# An antibody Fv against a bacterial polymerase nucleotidyl transferase domain-containing protein

The target's sequence: MSKKEIEKILRRNKAILKKYKVSKVGIFGSFATGKTKKKSDVDLLVEFEDVIDLFDFVHLTDEIQKVLKVKVDLSTPDAIKPYIKPMILREVEWIEGL

The starting Fv, numbered sequentially along each chain: VH: EVQLVESGGGLIQPGGSLRLSCAASGFTFGDYFMSWVRQAPGKGLEWVSVISLDGSTNYADSVKGRFTISRDNSKNTLYLQMSSLRAEDTAVYYCARQYSTSLEYWGQGTMVTVSS VL: DIQMTQSPFTLSASVGDRVTITCRASQSDEDLINWYQQKPGKAPKLLIYANDNLESGVPSRFSGSESGTDFTLTISSLQPEDFATYYCQQGLDFRLTFGQGTKVEIK

Modelled complex:
Amino acid sequence: MSKKEIEKILRRNKAILKKYKVSKVGIFGSFATGKTKKKSDVDLLVEFEDVIDLFDFVHLTDEIQKVLKVKVDLSTPDAIKPYIKPMILREVEWIEGL
Amino acid sequence: EVQLVESGGGLIQPGGSLRLSCAASGFTFGDYFMSWVRQAPGKGLEWVSVISLDGSTNYADSVKGRFTISRDNSKNTLYLQMSSLRAEDTAVYYCARQYSTSLEYWGQGTMVTVSS
Amino acid sequence: DIQMTQSPFTLSASVGDRVTITCRASQSDEDLINWYQQKPGKAPKLLIYANDNLESGVPSRFSGSESGTDFTLTISSLQPEDFATYYCQQGLDFRLTFGQGTKVEIK
């Protein structure tokens, strides 16, 4: 799934991002995480305006999956293992204007 | 190799019920949205229903309230429960693996005929 | 309730011809349109996804394009195996919608 496709769908569905106070969304490659994933999975890096609890994080993941219609692996910078975090932050493609 | 095999089609009277199955193999079934699409003889494609990863569903208006899509991820199987069948439900029914907005892989279909 | 207007319904062409099929979405320039080929007695096959991306294993003579609300499938040089019915499809709002189909026949 391309960056352009993900951008188009998320721009159409900004209300989901607003509901969960998402401040930034980025796309990164599955191999950059140090684990092997199928090419069909979408890896997203998100930052929030405020602290989010686990239930809201799971619900956000489910809502993004519904609109993208693919399996989504949602992560925050703080949840990334320290030894691969610099690689992921170098590779992440942030979606502008969300 | 991705494979989808539909079964359970046949001849049924109007008002009857029928359950279709789609056996999936060659991929992690629980990771994909799945759809049913039908095609009446000599006609175009008509989307019927979709099921998401978390089990959320949607239906075409023509079948809403009469058809129920479900999945059993432990058996790698997609189902379509059809009830209150009508002559206009006569079609080949395909199951398809969905990725994003597209249907990447299709089964060969199972024929449902609704006739007095 | 159909958002997709596909044209022509039938097209007669010769081997080697450039063939163009058009699908019009109702109002959104954010639509993602997919194209399928179906031969008699067979299941449909995905050709083009998300407007202009060629599915793996599909010959390069097939291409897709968009202009506003018009989406186009082009076969640059028609081959004997390309005589089939073609469908456009979009997947808005947790549902899918197909065009009516275009049958490509031998002239």
């Amino acid at each position: 799934m391309s960056k352009k496709e993900i951008e188009k769908i998320l721009r159409r569905n900004k209300a989901i991002l607003k509901k969960y106070k998402v401040s930034k969304v980025g796309i990164f490659g599955s191999f950059a995480t140090g684990k092997t994933k199928k090419k069909s999975d979408v890896d997203l890096l998100v930052e929030f305006e405020d602290v989010i609890d686990l239930f809201d994080f799971v619900h956000l993941t489910d809502e993004i999956q519904k609109v993208l219609k693919v399996k989504v692996d949602l992560s925050t910078p703080d949840a990334i293992k320290p030894y691969i975090k610099p690689m992921i932050l170098r590779e992440v493609e942030w979606i502008e204007g969300l | 190799e991705v494979q989808l095999v539909e079964s359970g089609g046949g001849l049924i009277q109007p008002g009857g019920s029928l359950r279709l199955s789609c056996a999936a193999s060659g991929f992690t079934f629980g990771d994909y949205f799945m759809s049913w699409v039908r095609q009446a003889p000599g006609k175009g494609l008509e989307w019927v229903s979709v099921i998401s990863l978390d089990g959320s569903t949607n239906y075409a208006d023509s079948v809403k309230g009469r058809f129920t899509i479900s999945r059993d991820n432990s058996k790698n199987t997609l189902y379509l429960q059809m009830s209150s069948l009508r002559a206009e439900d006569t079609a080949v029914y395909y199951c398809a693996r969905q990725y994003s907005t597209s249907l990447e892989y299709w089964g060969q279909g199972t024929m449902v005929t609704v006739s007095s | 309730d159909i958002q997709m207007t596909q044209s022509p319904f039938t097209l007669s062409a010769s081997v080697g011809d450039r063939v163009t099929i058009t699908c019009r979405a109702s109002q959104s320039d954010e639509d993602l349109i997919n194209w399928y080929q179906q031969k008699p007695g067979k299941a449909p096959k995905l050709l083009i996804y998300a407007n202009d991306n060629l599915e793996s294993g599909v010959p390069s003579r097939f291409s897709g394009s968009e202009s506003g609300t018009d989406f186009t499938l082009t076969i640059s040089s028609l081959q004997p195996e390309d005589f089939a019915t073609y469908y456009c499809q979009q997947g808005l709002d947790f549902r899918l919608t197909f065009g009516q189909g275009t049958k490509v026949e031998i002239k």

Every structure and binding effect here came from computation rather than measurement.

## Heavy CDR3 and light CDR1

The first trial was heavy Tyr99Lys, in CDR3. The tyrosine had rested against the target's Met1, Ser40 and Val70 and hydrogen-bonded to Met1's backbone. Against the starting design, the predicted advantage went to the variant, which became the current lead. The lysine lay against target Asp41, where positive charge was probably welcome. Elsewhere, heavy Ser100 gained a hydrogen bond to target Leu68, and light Asp52 a salt bridge to target Lys4.

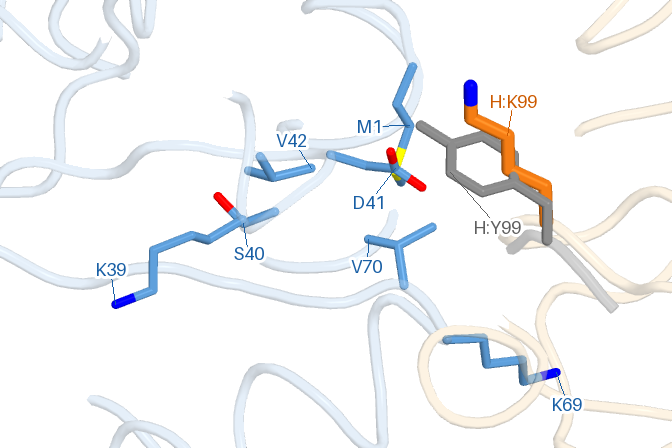
Heavy Tyr99Lys near target Met1, Asp41 and Val70, with the old side chain gray, the new one orange and the target's residues blue. In every panel, a dashed line is a polar contact in that particular model; the text counts only contacts that most of the models share.

Next came light Leu32Trp, in CDR1, where leucine sat against Glu5, Lys8 and Ile9 of the target's N-terminal helix. This binder was predicted to bind far more weakly than the current lead. No reliable binding arrangement emerged, perhaps because the large indole could not fit against the helix.

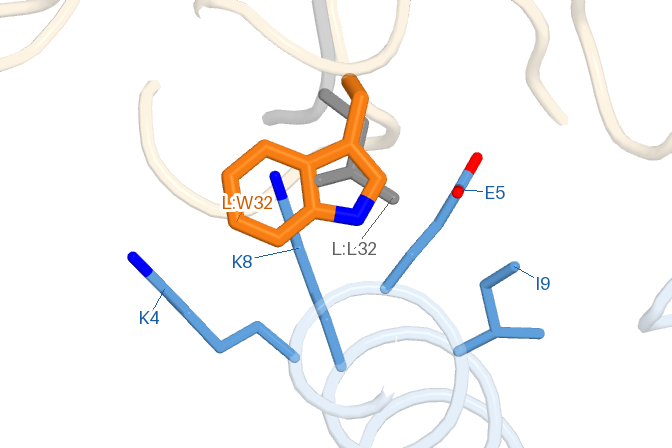
Light Leu32Trp with target Lys4, Glu5, Lys8 and Ile9.

## Heavy CDR1 and CDR2

Heavy Phe33Val replaced a CDR1 ring that leaned on target Lys69. Computed affinity fell relative to the current lead. Valine still reached that lysine, but the backbone of light Gly91 lost its hydrogen bond to it. The broader ring may have helped hold Lys69 in place between the two chains.

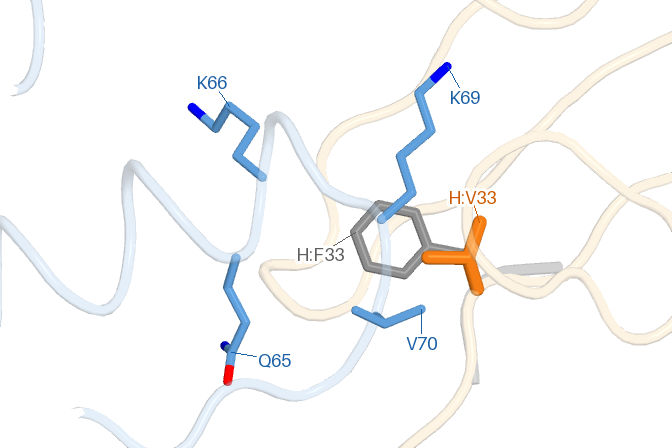
Heavy Phe33Val with target Lys66, Lys69 and Val70.

Heavy Asp31Lys and heavy Leu53Asp were then tried together. The aspartate had formed a salt bridge with target Lys71, while the leucine, in CDR2, lay against target Gln65 and Lys71. The pair sharply weakened predicted affinity and left the placement uncertain. Facing lysine with lysine and charging a hydrophobic contact were both plausible causes, which this trial could not separate.

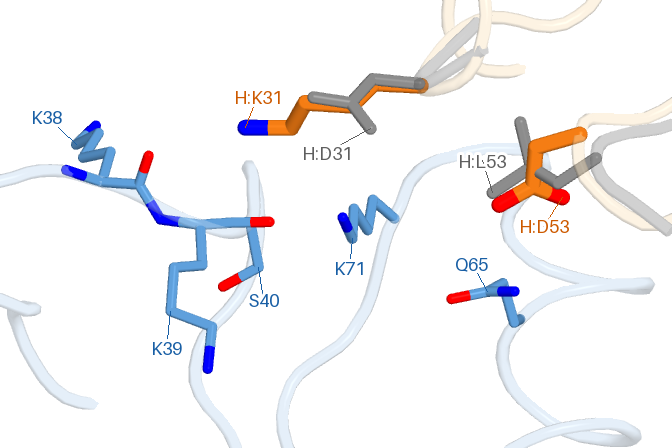
Heavy Asp31Lys and Leu53Asp, overlaid on the earlier pose, near target Lys38, Gln65 and Lys71.

## The light-chain loops and the rim at Lys71

Light Glu30Val and light Phe94His changed residues that only grazed the target, at Lys8 and Lys69 respectively. Together they were a predicted gain for binding, and both were carried forward. Neither new residue kept a steady contact. However, light Asp31 traded a backbone hydrogen bond to target Lys8 for a salt bridge, and light Asp29 gained a backbone hydrogen bond to target Arg12. The benefit may have been indirect, through a resettled CDR1.

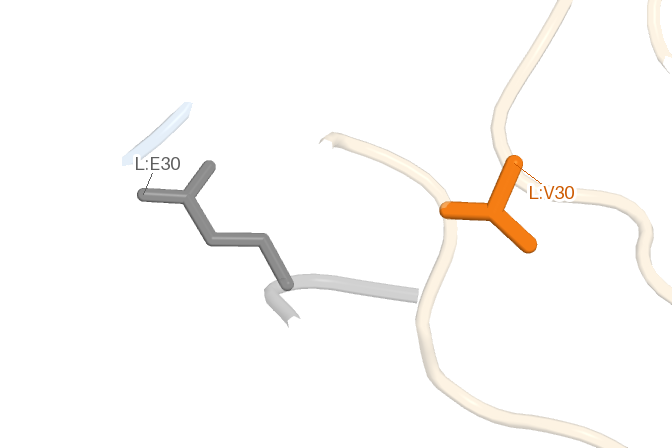
Light Glu30Val, with the old binder overlaid on the new pose and no target residue near enough to draw.

The next trial combined heavy Leu53Met, at the contact with target Gln65 and Lys71, and light Asp29Lys, at that backbone bond to Arg12. In the predicted comparison, the current lead kept the advantage. Methionine lay on target Val70 and Lys71, the new lysine hardly reached Arg12, and light Asp31 lost its salt bridge. Repulsion from the basic helix may have contributed, though either swap could have been responsible.

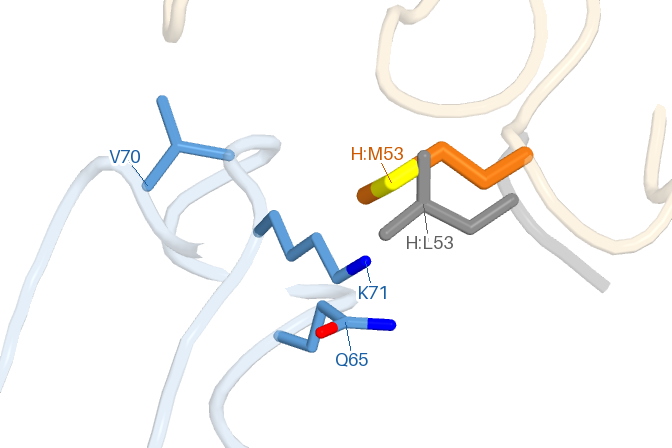
Heavy Leu53Met with target Gln65, Val70 and Lys71.

Light Asp93Tyr altered a CDR3 residue whose backbone hydrogen-bonded to target Lys69. The resulting binder was expected to bind more weakly than the current lead. That bond survived, but light Leu32 slipped off target Lys8, and light Leu92 off target Ile9. Exchanging a small acid for a bulky ring may have disturbed the fit along this positively charged surface.

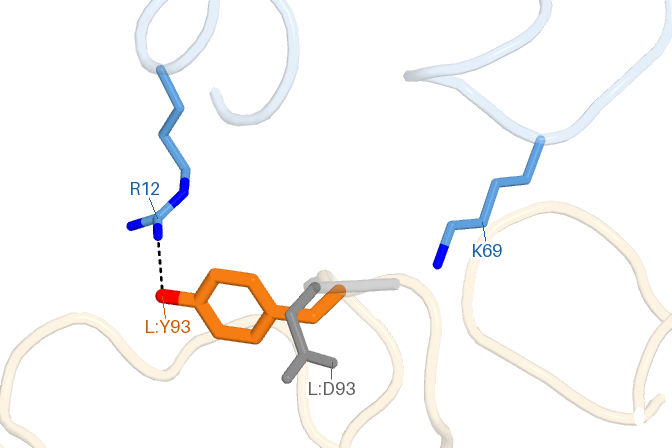
Light Asp93Tyr with target Arg12 and Lys69.

Heavy Asp31Ser and light Asp29His each removed an acid, one paired with target Lys71, the other bonded through its backbone to target Arg12. Modelled affinity dropped steeply, and the complex had no dependable geometry. Losing negative charge opposite basic residues was a likely explanation, though neither swap was tested alone.

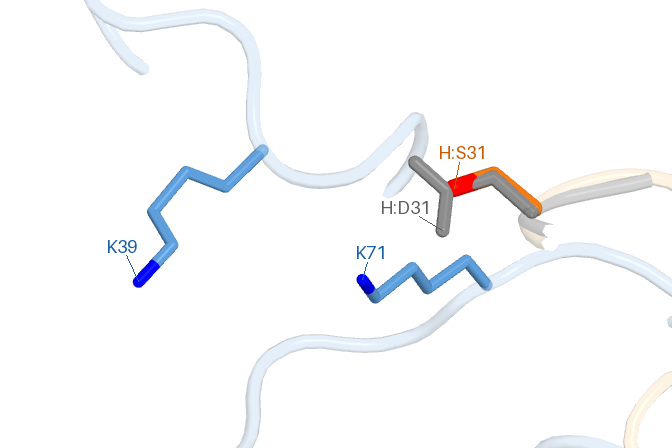
Heavy Asp31Ser, overlaid on the earlier pose, with target Lys39 and Lys71.

## Heavy CDR3 and CDR2

Heavy Lys99Tyr restored the original residue. By then, the lysine only brushed the target's Met1, Asp41, Lys69 and Val70. The swap greatly weakened predicted affinity, and no convincing pose was found. Such faint contacts did not explain so large an effect. The charge near Asp41 may have mattered, or the ring may no longer have fitted.

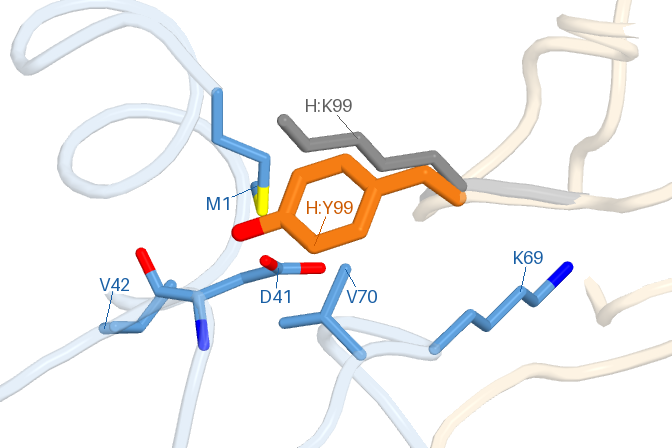
Heavy Lys99Tyr, overlaid on the earlier pose, near target Met1, Asp41, Lys69 and Val70.

Heavy Leu53Ala, on its own, trimmed the side chain resting on target Gln65 and Lys71. It was a large loss for predicted binding, with no trustworthy placement of the Fv. Leucine probably supplied important packing against the hydrocarbon stretches of those side chains, which a methyl group could not reach.

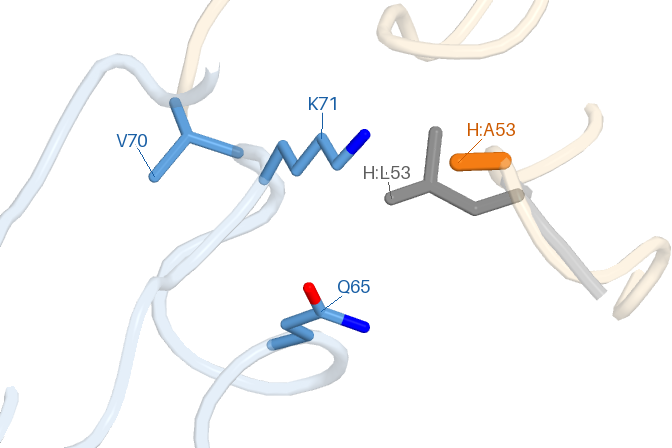
Heavy Leu53Ala, overlaid on the earlier pose, with target Gln65, Val70 and Lys71.

Heavy Ser100Ala came with light Tyr49Asn. The serine touched target Met1, hydrogen-bonded to Leu68's backbone and made a backbone-to-backbone bond with Lys69, while the framework tyrosine skimmed target Glu5. The predicted result was roughly a tie, so the current lead stayed. Alanine lost the Leu68 bond but kept the rest, asparagine still skimmed Glu5, and heavy Ser56 gained a hydrogen bond to target Lys66. The hydroxyl seemed dispensable, unless other changes offset its loss.

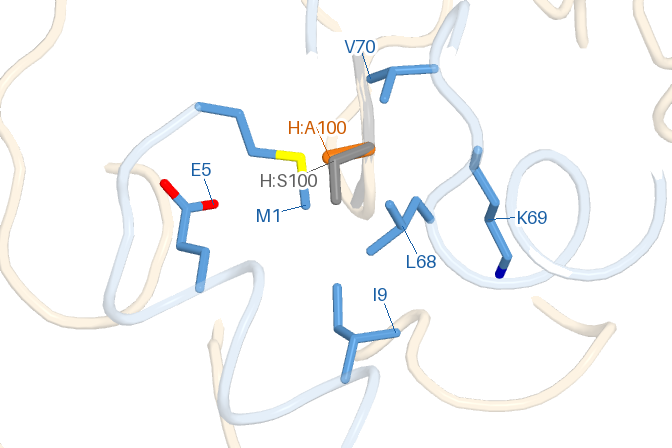
Heavy Ser100Ala with target Met1, Leu68, Lys69 and Val70.

## Around the target's N-terminal helix

Light Tyr49His was paired with light Asn53Thr. The tyrosine made only glancing contact with target Glu5, and the CDR2 asparagine had no lasting partner on the target. This binder was predicted to bind more strongly and became the current lead. Histidine stayed just within reach of Glu5, and threonine made no steady contact, so the contacts explained neither the gain nor which swap produced it.

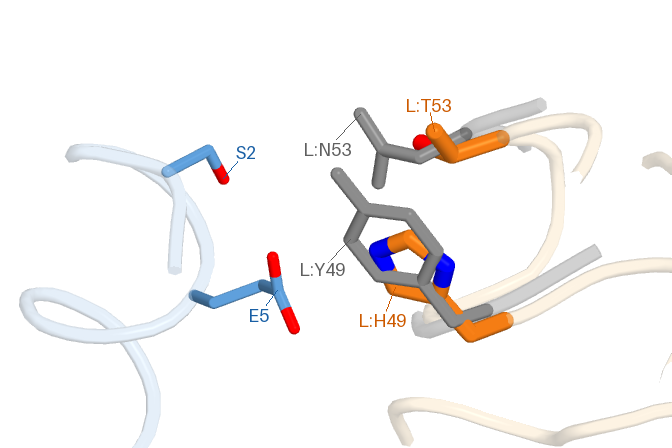
Light Tyr49His and Asn53Thr with target Ser2 and Glu5.

Light Leu92Val shortened a CDR3 residue that lay against target Ile9 and Arg12 and hydrogen-bonded to Arg12 through its backbone. Computed affinity about matched that of the current lead, which was retained. Valine kept its hold on Arg12 but no longer reached Ile9, suggesting that this extra reach added little.

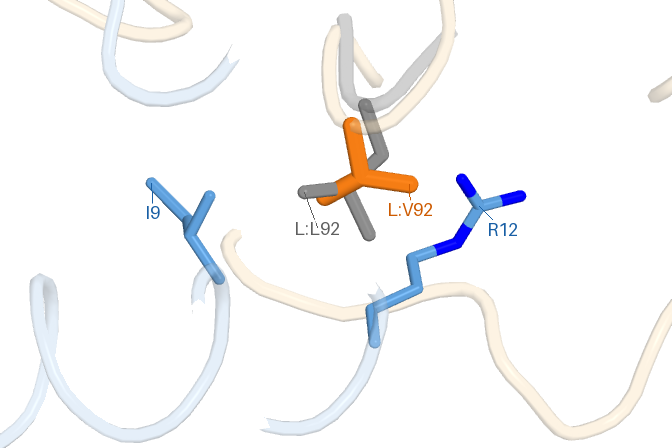
Light Leu92Val with target Ile9 and Arg12.

## The two flanks and light CDR3

Heavy Leu53Tyr and light Asp31Asn changed the leucine on target Gln65 and Lys71 and the aspartate salt-bridged to target Lys8. Together they severely weakened expected affinity and gave no credible pose. The ring may have crowded one site, the neutral amide may have cost an ion pair at the other, or both.

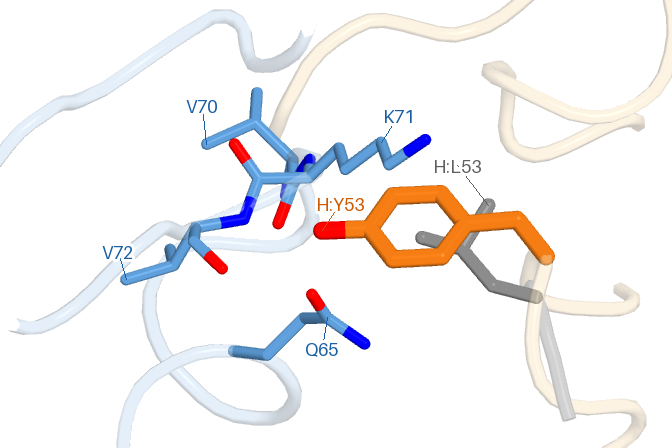
Heavy Leu53Tyr, overlaid on the earlier pose, near target Gln65, Val70 and Lys71.

Light Gly91Trp added a side chain in CDR3, where glycine's backbone hydrogen-bonded to target Lys69. This was a major loss for predicted binding. Tryptophan pressed against target Arg12 and Lys69, and its backbone bonded to Arg12 instead. Light Asp31 switched its salt bridge from Lys8 to Arg12, while light Asp29 lost the one it had by then formed with Arg12. Despite making new contacts, the ring apparently upset a better arrangement.

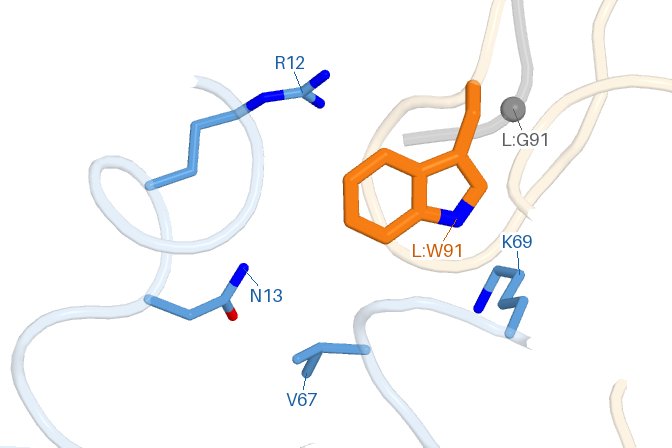
Light Gly91Trp with target Arg12, Asn13, Val67 and Lys69.

## What this target wants

The best design carried heavy Tyr99Lys and light Glu30Val, Tyr49His, Asn53Thr and Phe94His. It was predicted to bind far better than the start, with a confidently modelled interface.

Its sequence: VH: EVQLVESGGGLIQPGGSLRLSCAASGFTFGDYFMSWVRQAPGKGLEWVSVISLDGSTNYADSVKGRFTISRDNSKNTLYLQMSSLRAEDTAVYYCARQKSTSLEYWGQGTMVTVSS VL: DIQMTQSPFTLSASVGDRVTITCRASQSDVDLINWYQQKPGKAPKLLIHANDTLESGVPSRFSGSESGTDFTLTISSLQPEDFATYYCQQGLDHRLTFGQGTKVEIK

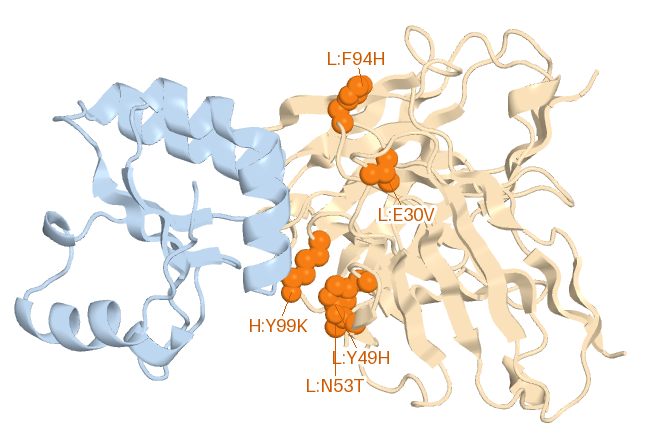
The whole final complex, with the target pale blue, the binder pale orange and the side chains that differ from the start as orange spheres.

The predictions favored acids facing the target's basic side chains: heavy Asp31 at Lys71, light Asp31 at Lys8 and light Asp29 at Arg12, although these were only changed alongside other swaps. Aspartate also beat tyrosine at light 93. Near the target's Asp41, heavy 99 did better with lysine than tyrosine.

For packing, they favored leucine at heavy 53 against target Gln65 and Lys71, leucine at light 32 against the helix, and phenylalanine at heavy 33 against target Lys69. That lysine also made hydrogen bonds with the backbones of heavy Ser100, light Gly91 and light Asp93. Light 92 tolerated valine, and heavy 100 appeared to tolerate alanine. Paired swaps at the fringe improved predicted binding without steady contacts of their own.

The changes to avoid, by these predictions, were shrinking heavy Phe33 or Leu53, removing the acids opposite the basic surface, and putting large rings at light 32, 91 or 93.